The starting design is an 84-residue minibinder set against the strands and loops of a YdhG-like domain-containing protein from Actinomycetes. Every structure and binding outcome here is a computed prediction, and none comes from an assay.

The target sequence: MTMNRNSEVDAFMETVGHPQKEAVEYLRAVILEAEPELTEQVKWNAPSFCRDGTDRITFQLKSRDVQLIFHRGVAVKDDAATFSFEDPSGLLKWRTADRGLVTFKDLDDIKAHEEAFVGLVGRWVRA

The starting binder: MSMFEKILALVRKLGVPAMMADAIIAFYEDIKPLASEEVLLEFFKNILERIKKEGKTEKEREKLAYKYLDELEERLEAEAEANQ

A model of the two together, with the target as the first chain:
């Protein structure tokens, strides 16, 4: 099911020159298929995935690797100091208590960790 | 404090969305050998102040931020090459 794809993001990606563009598009598809409730938009110069009007996962295309920022949207969260999220996969590298980075080198790296990543996405967007 | 934490603190002090810190740190990783942290933080502060003044919407501010960060990177790379 691909009802959550956005043609504006498709058009944006056509303009993108990223060394790992195929891997980025693959990962974008994995996210959208795994979580039908997510919508997508272009924000912060990249595809960004939203739940309930809040951006939760956003690509970082400046990096030469395939990078995703896991975050809790625009507003400062007053529970950030007590926020707790377990990632048994080890994929999420924390920047703060409630913001983190997932990095894949290439498509093979994504495929090697895909099951764990899909599990992480599902838990994260409901956290 | 890590550089990300310093950038995030700056972004929050200026009332800019936190995601801007994630954008800025990506540029910092490419330009960090070209200037000191203190100099780069001052450049980032000036860019953030400028986009708040010039951008009317969040989308405009994002576009301006990427433009000014690209220009900063180009400037610092050119200065480094000229000093070879």
């Amino acid at each position: 099911m691909t009802m959550n794809r956005n043609s504006e993001v498709d058009a944006f990606m056509e303009t993108v020159g990223h060394p790992q563009k195929e891997a980025v598009e693959y990962l974008r598809a994995v996210i959208l298929e795994a979580e039908p409730e997510l919508t997508e938009q272009v924000k912060w110069n990249a595809p960004s995935f939203c739940r309930d009007g809040t951006d939760r996962i956003t690509f970082q295309l400046k990096s030469r690797d395939v990078q995703l920022i896991f975050h809790r949207g625009v507003a400062v969260k007053d529970d950030a100091a007590t926020f707790s999220f377990e990632d048994p996969s080890g994929l999420l590298k924390w920047r703060t208590a409630d913001r983190g980075l997932v990095t894949f080198k290439d498509l093979d790296d994504i495929k090697a960790h895909e099951e764990a990543f899909v599990g992480l996405v599902g838990r994260w967007v409901r956290a | 404090m890590s550089m990300f934490e310093k950038i995030l603190a700056l972004v929050r002090k200026l009332g800019v969305p936190a995601m801007m810190a994630d954008a800025i740190i990506a540029f910092y990783e490419d330009i960090k050998p070209l200037a000191s942290e203190e100099v780069l933080l001052e450049f980032f502060k000036n860019i953030l102040e400028r986009i708040k003044k010039e951008g009317k919407t969040e989308k405009e501010r994002e576009k301006l931020a990427y433009k000014y960060l690209d220009e900063l990177e180009e400037r610092l790379e050119a200065e480094a090459e000229a000093n070879q």

On the binder's second helix, Met19 nestles among the target's Trp44, Thr58, Ile69 and His71, while Asp22 forms salt bridges with the target's Arg95 and Arg99. Further along, Ala26, Phe27 and Asp30 meet the target's Lys62, as does Glu73 from the fourth helix. That helix also brings Glu62 and Tyr66 against the target's Trp44. The binder's Phe4, on the first helix, rests on the target's Arg95 and Thr96. Each step makes its replacements in the best design so far.

What does arginine in place of Glu58, a fourth-helix residue that grazes the target's Lys43 and Val74, do to binding? It greatly impairs predicted binding. The arginine lies against Lys43, and the binder's Pro17 leaves the target's Val74. Setting one positive charge beside another probably unsettles the fit.

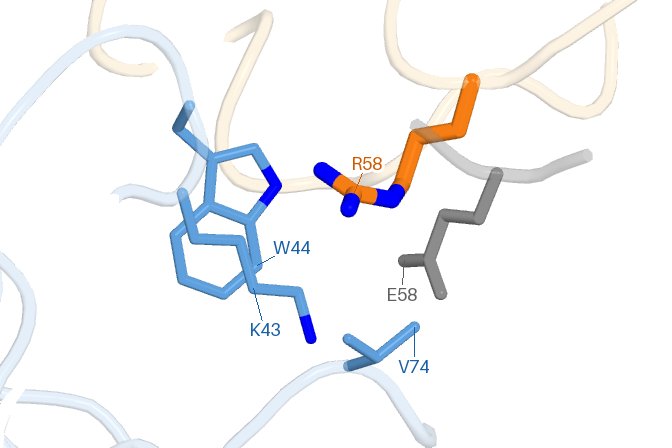
Arginine in place of Glu58 near Lys43, Trp44 and Val74, with the old side chain gray, the new one orange and target residues blue. These views use one predicted model apiece and draw its polar contacts as dashes; a bond that most other predictions lack is treated as absent in the text.

With alanine in place of Met19, which sits among the target's Trp44, Thr58, Ile69 and His71, how does the binder compare with the best design so far? It is predicted to bind far worse. No reliable bound arrangement emerges, which suggests that this pocket needs much more filling than a methyl group provides.

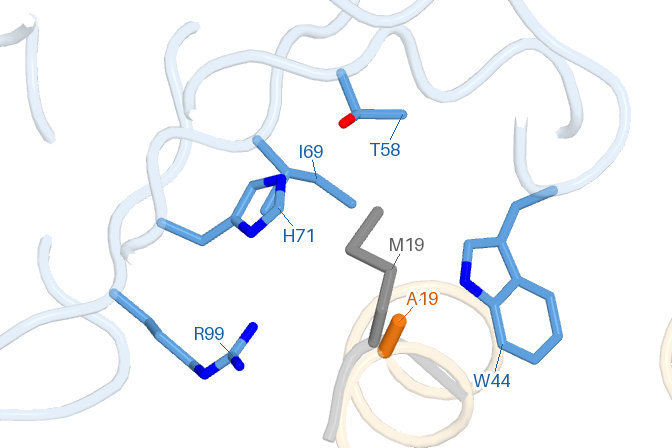
Alanine in place of Met19, with the target's Trp44, Thr58, Ile69, His71 and Arg99.

Is binding impaired by lysine in place of Glu73, a salt-bridge partner of the target's Lys62? Yes, severely, in the prediction. The new lysine finds no lasting contact, and the binder's Asp30 also loses its bridge to Lys62, although Asp70 picks one up. The reversed charge likely disrupts the acidic cluster around that target lysine.

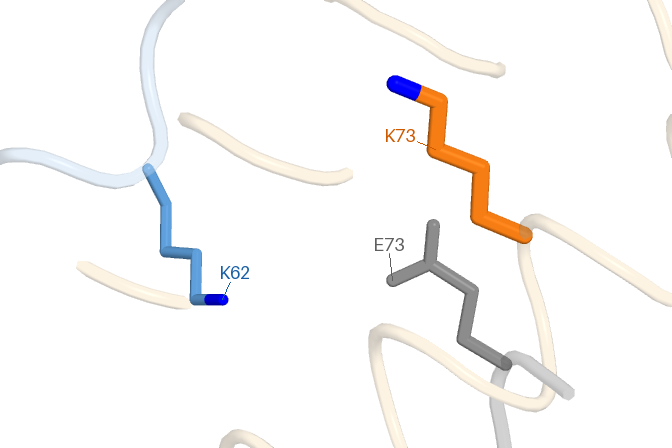
Lysine in place of Glu73, with the target's Lys62.

With valine in place of the same Glu73, the partner of the target's Lys62, is binding tightened or loosened? Loosened, by the look of the model, though less than with lysine. Valine makes no stable contact with the target. Together, the two steps suggest that losing the salt bridge is costly and reversing the charge costs more.

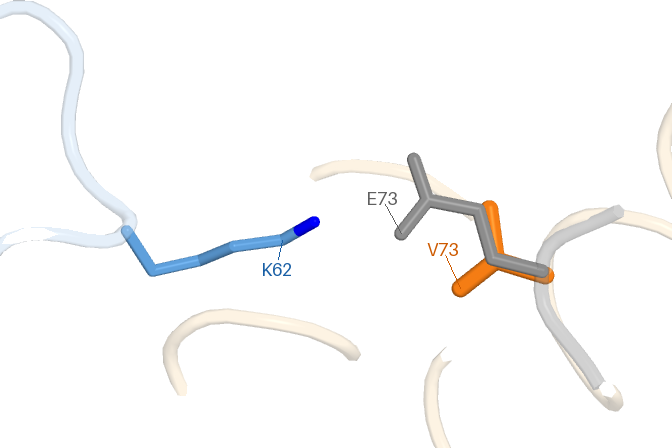
Valine in place of Glu73, with the target's Lys62.

The binder's Glu58 skims the target's Lys43 and Val74, while its Glu62 leans on Lys43 and Trp44 and hydrogen-bonds to the Trp44 backbone. How would it fare with tyrosine in place of Glu58 and tryptophan in place of Glu62? Likely on par with the best design so far. The tyrosine hydrogen-bonds to Trp44, and the new tryptophan lies against the target's Trp44 and Asn45. However, the binder shifts and loses contact with the target's Gln60, so gains may cancel losses. Neither replacement is kept.

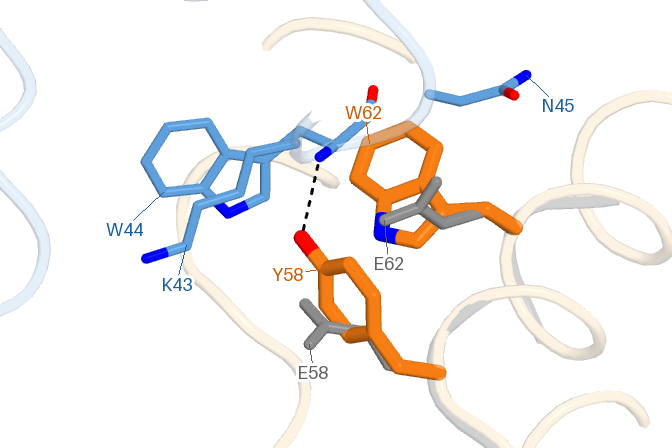
Tyrosine in place of Glu58 and tryptophan in place of Glu62 near the target's Lys43, Trp44 and Asn45, with the old binder laid onto the new pose.

The binder's Val16, in a loop, has no regular target contact, and its Met20 brushes the target's Trp44. What do leucine in place of Val16 and alanine in place of Met20 do to binding? They sharply weaken it in the model. Neither new residue holds on to the target, and the binder's Phe4 and Pro17 lose their contacts. The binder's own packing may be disturbed, though either replacement could be responsible.

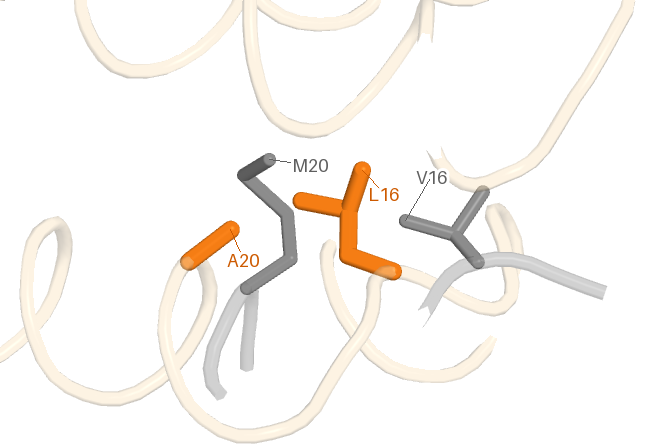
Leucine in place of Val16 and alanine in place of Met20, with no target residue near enough to draw.

With methionine in place of Arg12, a first-helix residue without a settled target contact, how does the binder compare? Its predicted binding is comparable. The methionine reaches the target's Val76, but this nonpolar contact at the edge seems to add little, and the starting design stays in place.

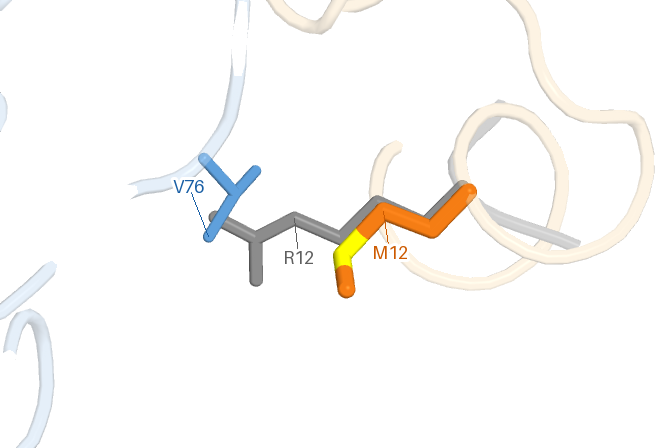
Methionine in place of Arg12, with the target's Val76.

Is binding impaired by asparagine in place of Asp70, a fourth-helix residue with no consistent hold on the target? Not at all; it is predicted to improve. Asparagine has no consistent hold either, so contacts do not explain the gain. Asn70 is carried forward.

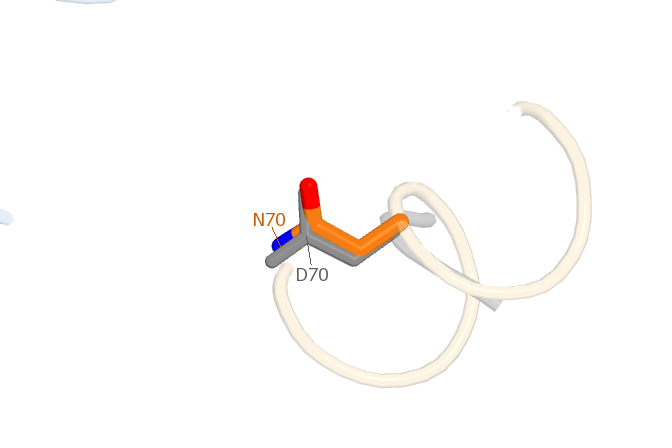
Asparagine in place of Asp70, with no target residue near enough to draw.

The binder's Phe4 now rests on the target's Arg95 and Arg99, and its Ala26 on the target's Gln60 and Lys62. With methionine in place of Phe4 and glycine in place of Ala26, is binding tightened or loosened? Much loosened, the prediction says. Methionine retains only Arg95, and glycine hardly reaches its neighbours. Losing a flat ring beside the arginines could hurt, as could putting flexible glycine in a helix, but the effects cannot be separated.

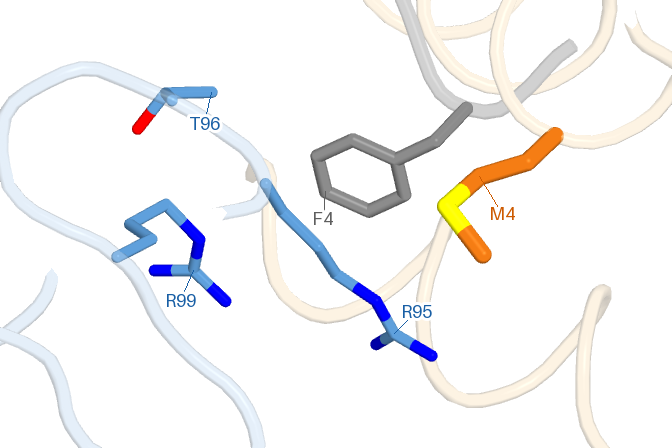
Methionine in place of Phe4, with the target's Arg95, Thr96 and Arg99.

The binder's Leu8 just reaches the target's Thr96, and its Ala18 just reaches the target's Arg99. How would it fare with arginine in place of Leu8 and leucine in place of Ala18? Likely far worse. The arginine presses on Thr96 and the leucine on the target's Val76 and Arg99, while the binder's Phe4 loses Arg99. Added positive charge near the target's arginines, or crowding at position 18, may outweigh the new contacts.

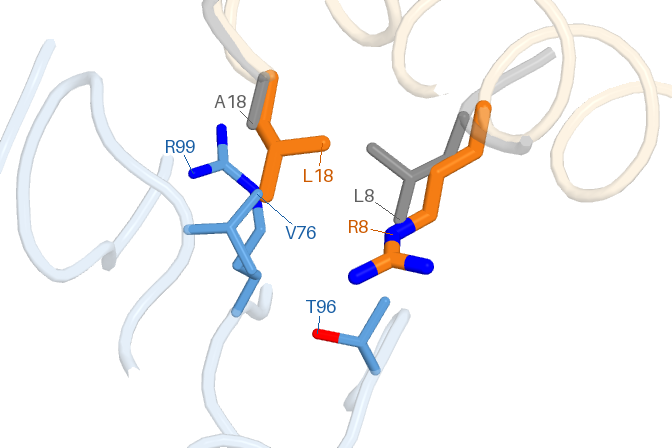
Arginine in place of Leu8 and leucine in place of Ala18, with the target's Val76, Thr96 and Arg99.

What does glutamine in place of Leu8, which lightly touches the target's Thr96, do to binding? It impairs predicted binding. Glutamine only grazes Thr96 and Arg99, and the binder's Phe4 again slips off Arg99. Since both designs with a polar residue here fall behind, leucine may help to seat the first helix.

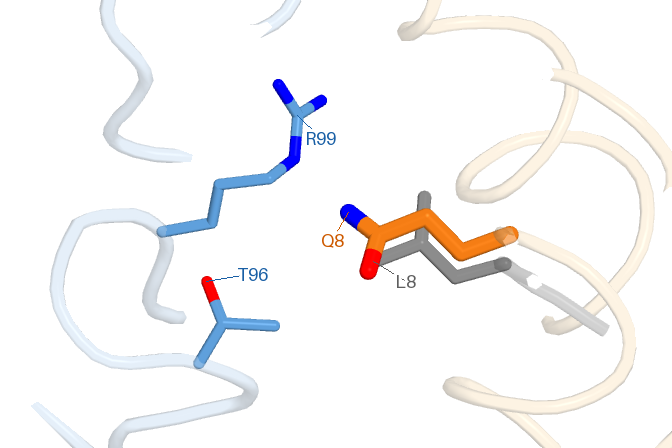
Glutamine in place of Leu8, with the target's Thr96 and Arg99.

The binder's Phe4 lies against the target's Arg95 and Arg99, and its Asp30 pairs with the target's Lys62. With tryptophan in place of Phe4 and glutamine in place of Asp30, how does it compare? It is expected to bind worse. Tryptophan hydrogen-bonds to the Arg95 backbone but gives up Arg99, while glutamine keeps only a faint contact with Lys62. The missing salt bridge is a plausible cause, although the larger ring may share the blame.

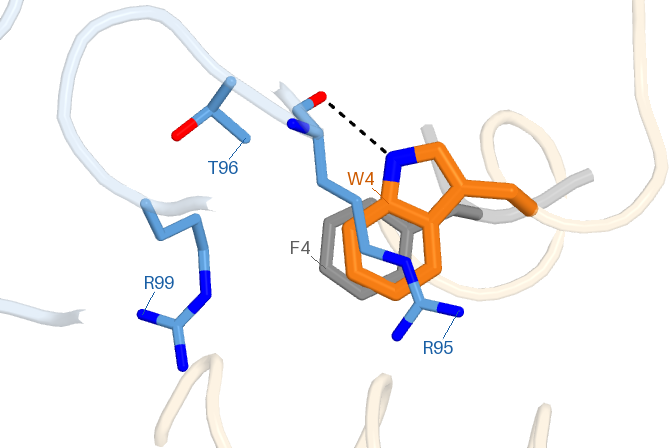
Tryptophan in place of Phe4, with the target's Arg95, Thr96 and Arg99.

Is binding impaired by proline in place of Phe27, which supports the target's Lys62 from the second helix? Yes, heavily, according to the model. Proline scarcely meets Lys62, and the binder's Asp30 switches to the target's Arg64. Proline cannot donate a helical backbone hydrogen bond, so it probably distorts the helix as well as removing the ring.

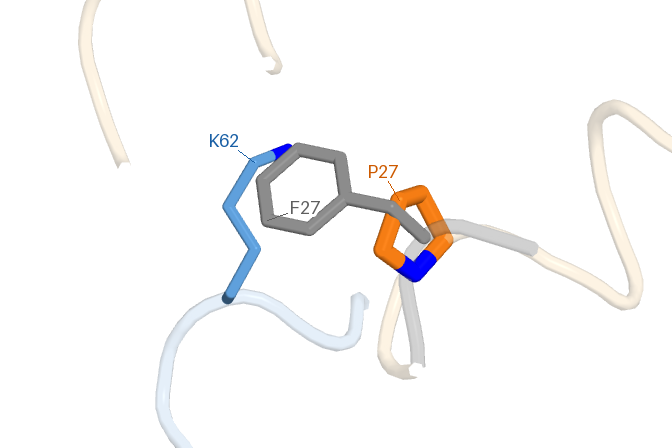
Proline in place of Phe27 near the target's Lys62, with the old binder laid onto the new pose.

With valine in place of Ala23, a second-helix residue that skims the target's Gln60, is binding tightened or loosened? Tightened, by the look of the prediction. Valine lightly touches both Gln60 and the target's Trp44, although the binder's Phe4 loses the target's Arg99. A little more nonpolar bulk probably fills spare room beside Trp44. Val23 joins Asn70 in the best design so far.

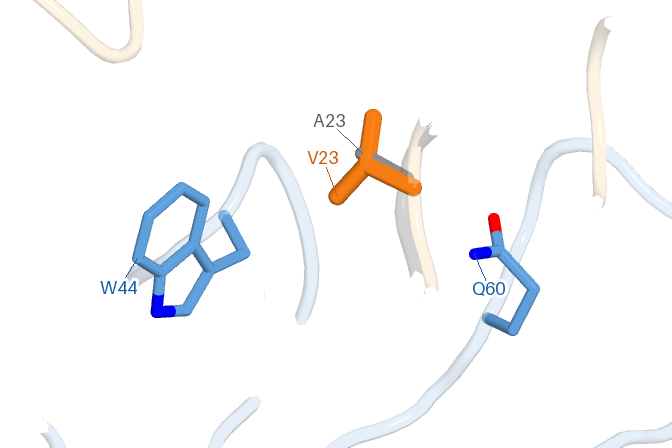
Valine in place of Ala23, with the target's Trp44 and Gln60.

How would the binder fare with valine in place of Met19, the residue enclosed by the target's Trp44, Thr58, Ile69 and His71? Likely far worse. Valine keeps Trp44 and His71 but falls short of Thr58 and Ile69. Taken with the alanine result, this suggests that the pocket needs methionine's reach as well as its nonpolar character.

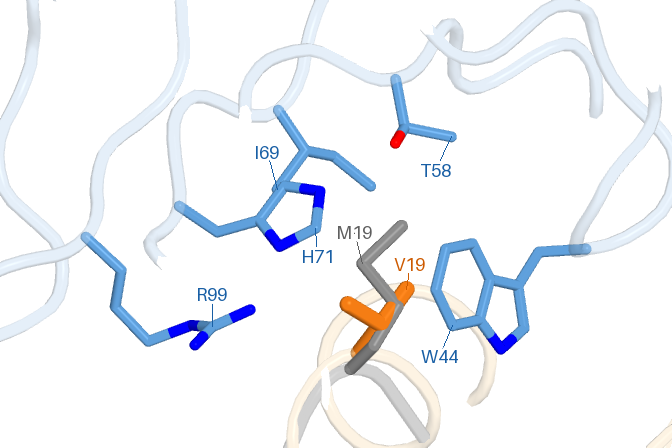
Valine in place of Met19, with the target's Trp44, Thr58, Ile69, His71 and Arg99.

The binder's Arg61 makes no lasting target contact, while its Glu62 sits against the target's Lys43 and Trp44 and hydrogen-bonds to the Trp44 backbone. What do isoleucine in place of Arg61 and glutamine in place of Glu62 do to binding? They enhance predicted binding. Glutamine preserves the glutamate's contacts, and isoleucine brushes Trp44. Uncharged surroundings may suit that aromatic ring, but neither replacement can be credited alone. Both are carried forward.

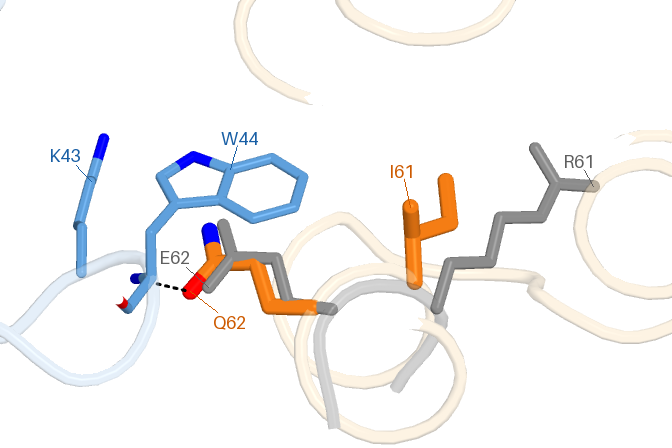
Isoleucine in place of Arg61 and glutamine in place of Glu62, with the target's Lys43 and Trp44.

The binder's Ile25 grazes the target's Arg95, and its Tyr66 lies on the target's Trp44 and Asn45, hydrogen-bonding to the Trp44 backbone. With leucine in place of Ile25 and phenylalanine in place of Tyr66, how does it compare? Its computed binding is comparable. Leucine still grazes Arg95, and phenylalanine keeps the packing without the hydrogen bond. Similar shapes seem to serve similarly, and the pair is not kept.

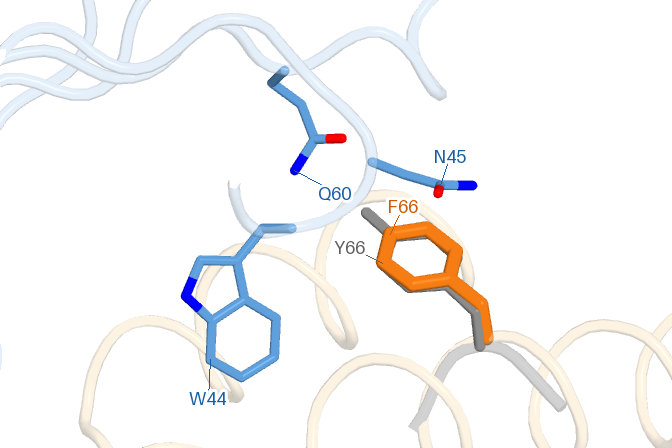
Phenylalanine in place of Tyr66, with the target's Trp44, Asn45 and Gln60.

Is binding impaired by phenylalanine alone in place of Tyr66, which offers its ring and a hydrogen bond to the target's Trp44? No, it is predicted to be preserved. The ring still covers the target's Trp44 and Asn45, so the hydroxyl appears dispensable. With nothing gained, Tyr66 stays.

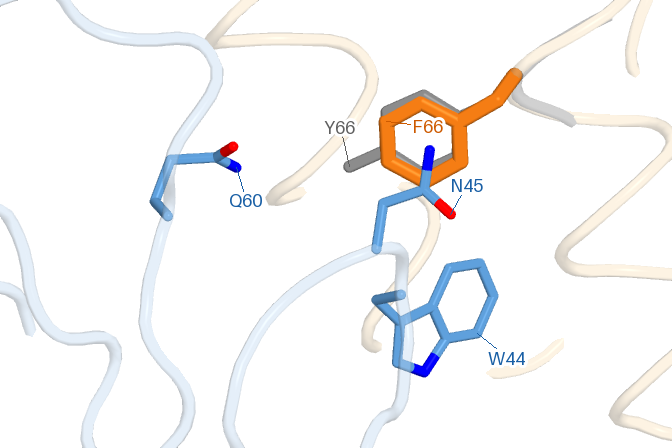
Phenylalanine in place of Tyr66, shown beside the target's Trp44, Asn45 and Gln60.

With leucine alone in place of Ile25, at the fringe of the target's Arg95, is binding tightened or loosened? Seemingly neither, in the model. Leucine makes the same glancing contact, though the binder's Asp22 loses its backbone hydrogen bond to the target's Gln60. This position appears to accept either nonpolar shape, and Ile25 stays.

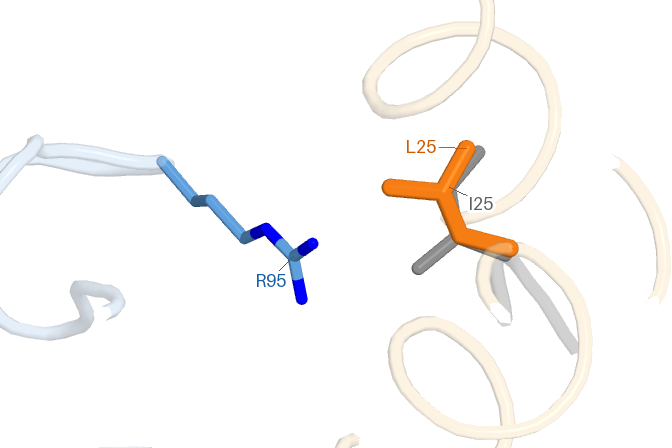
Leucine in place of Ile25, with the target's Arg95.

The best design overall carries Val23, Ile61, Gln62 and Asn70. It is predicted to bind far better than the starting design, with a confidently modelled interface.

Its sequence: MSMFEKILALVRKLGVPAMMADVIIAFYEDIKPLASEEVLLEFFKNILERIKKEGKTEKEIQKLAYKYLNELEERLEAEAEANQ

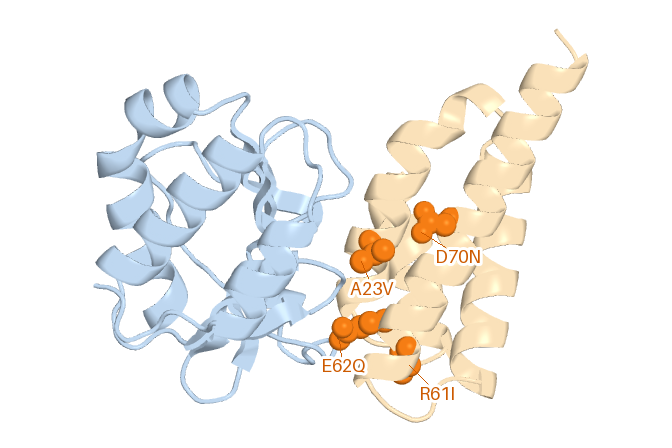
The whole final complex, with the target pale blue, the binder pale orange and the side chains that differ from the start as orange spheres.

Against this target, the predictions favor a long nonpolar side chain at binder position 19, where methionine fills the pocket formed by the target's Trp44, Thr58, Ile69 and His71. Around Trp44, they favor valine at binder position 23, isoleucine and glutamine together at 61 and 62, and an aromatic ring at 66.

The target's positive charges call for acidic partners. In the final model, the binder's Asp22 pairs with Arg95 and Arg99, its Glu58 with Lys43, and its Asp30 and Glu73 with Lys62. Of these, Glu73 has the clearest support from single replacements. Acid is not preferred everywhere, since asparagine does better at binder position 70. The predictions also favor retaining the binder's Leu8 and Phe27 and, on the weaker evidence of paired replacements, its Phe4 and Ala26.

They argue against shortening position 19, putting positive charge at 58 or 73, making position 8 polar, or introducing proline at 27.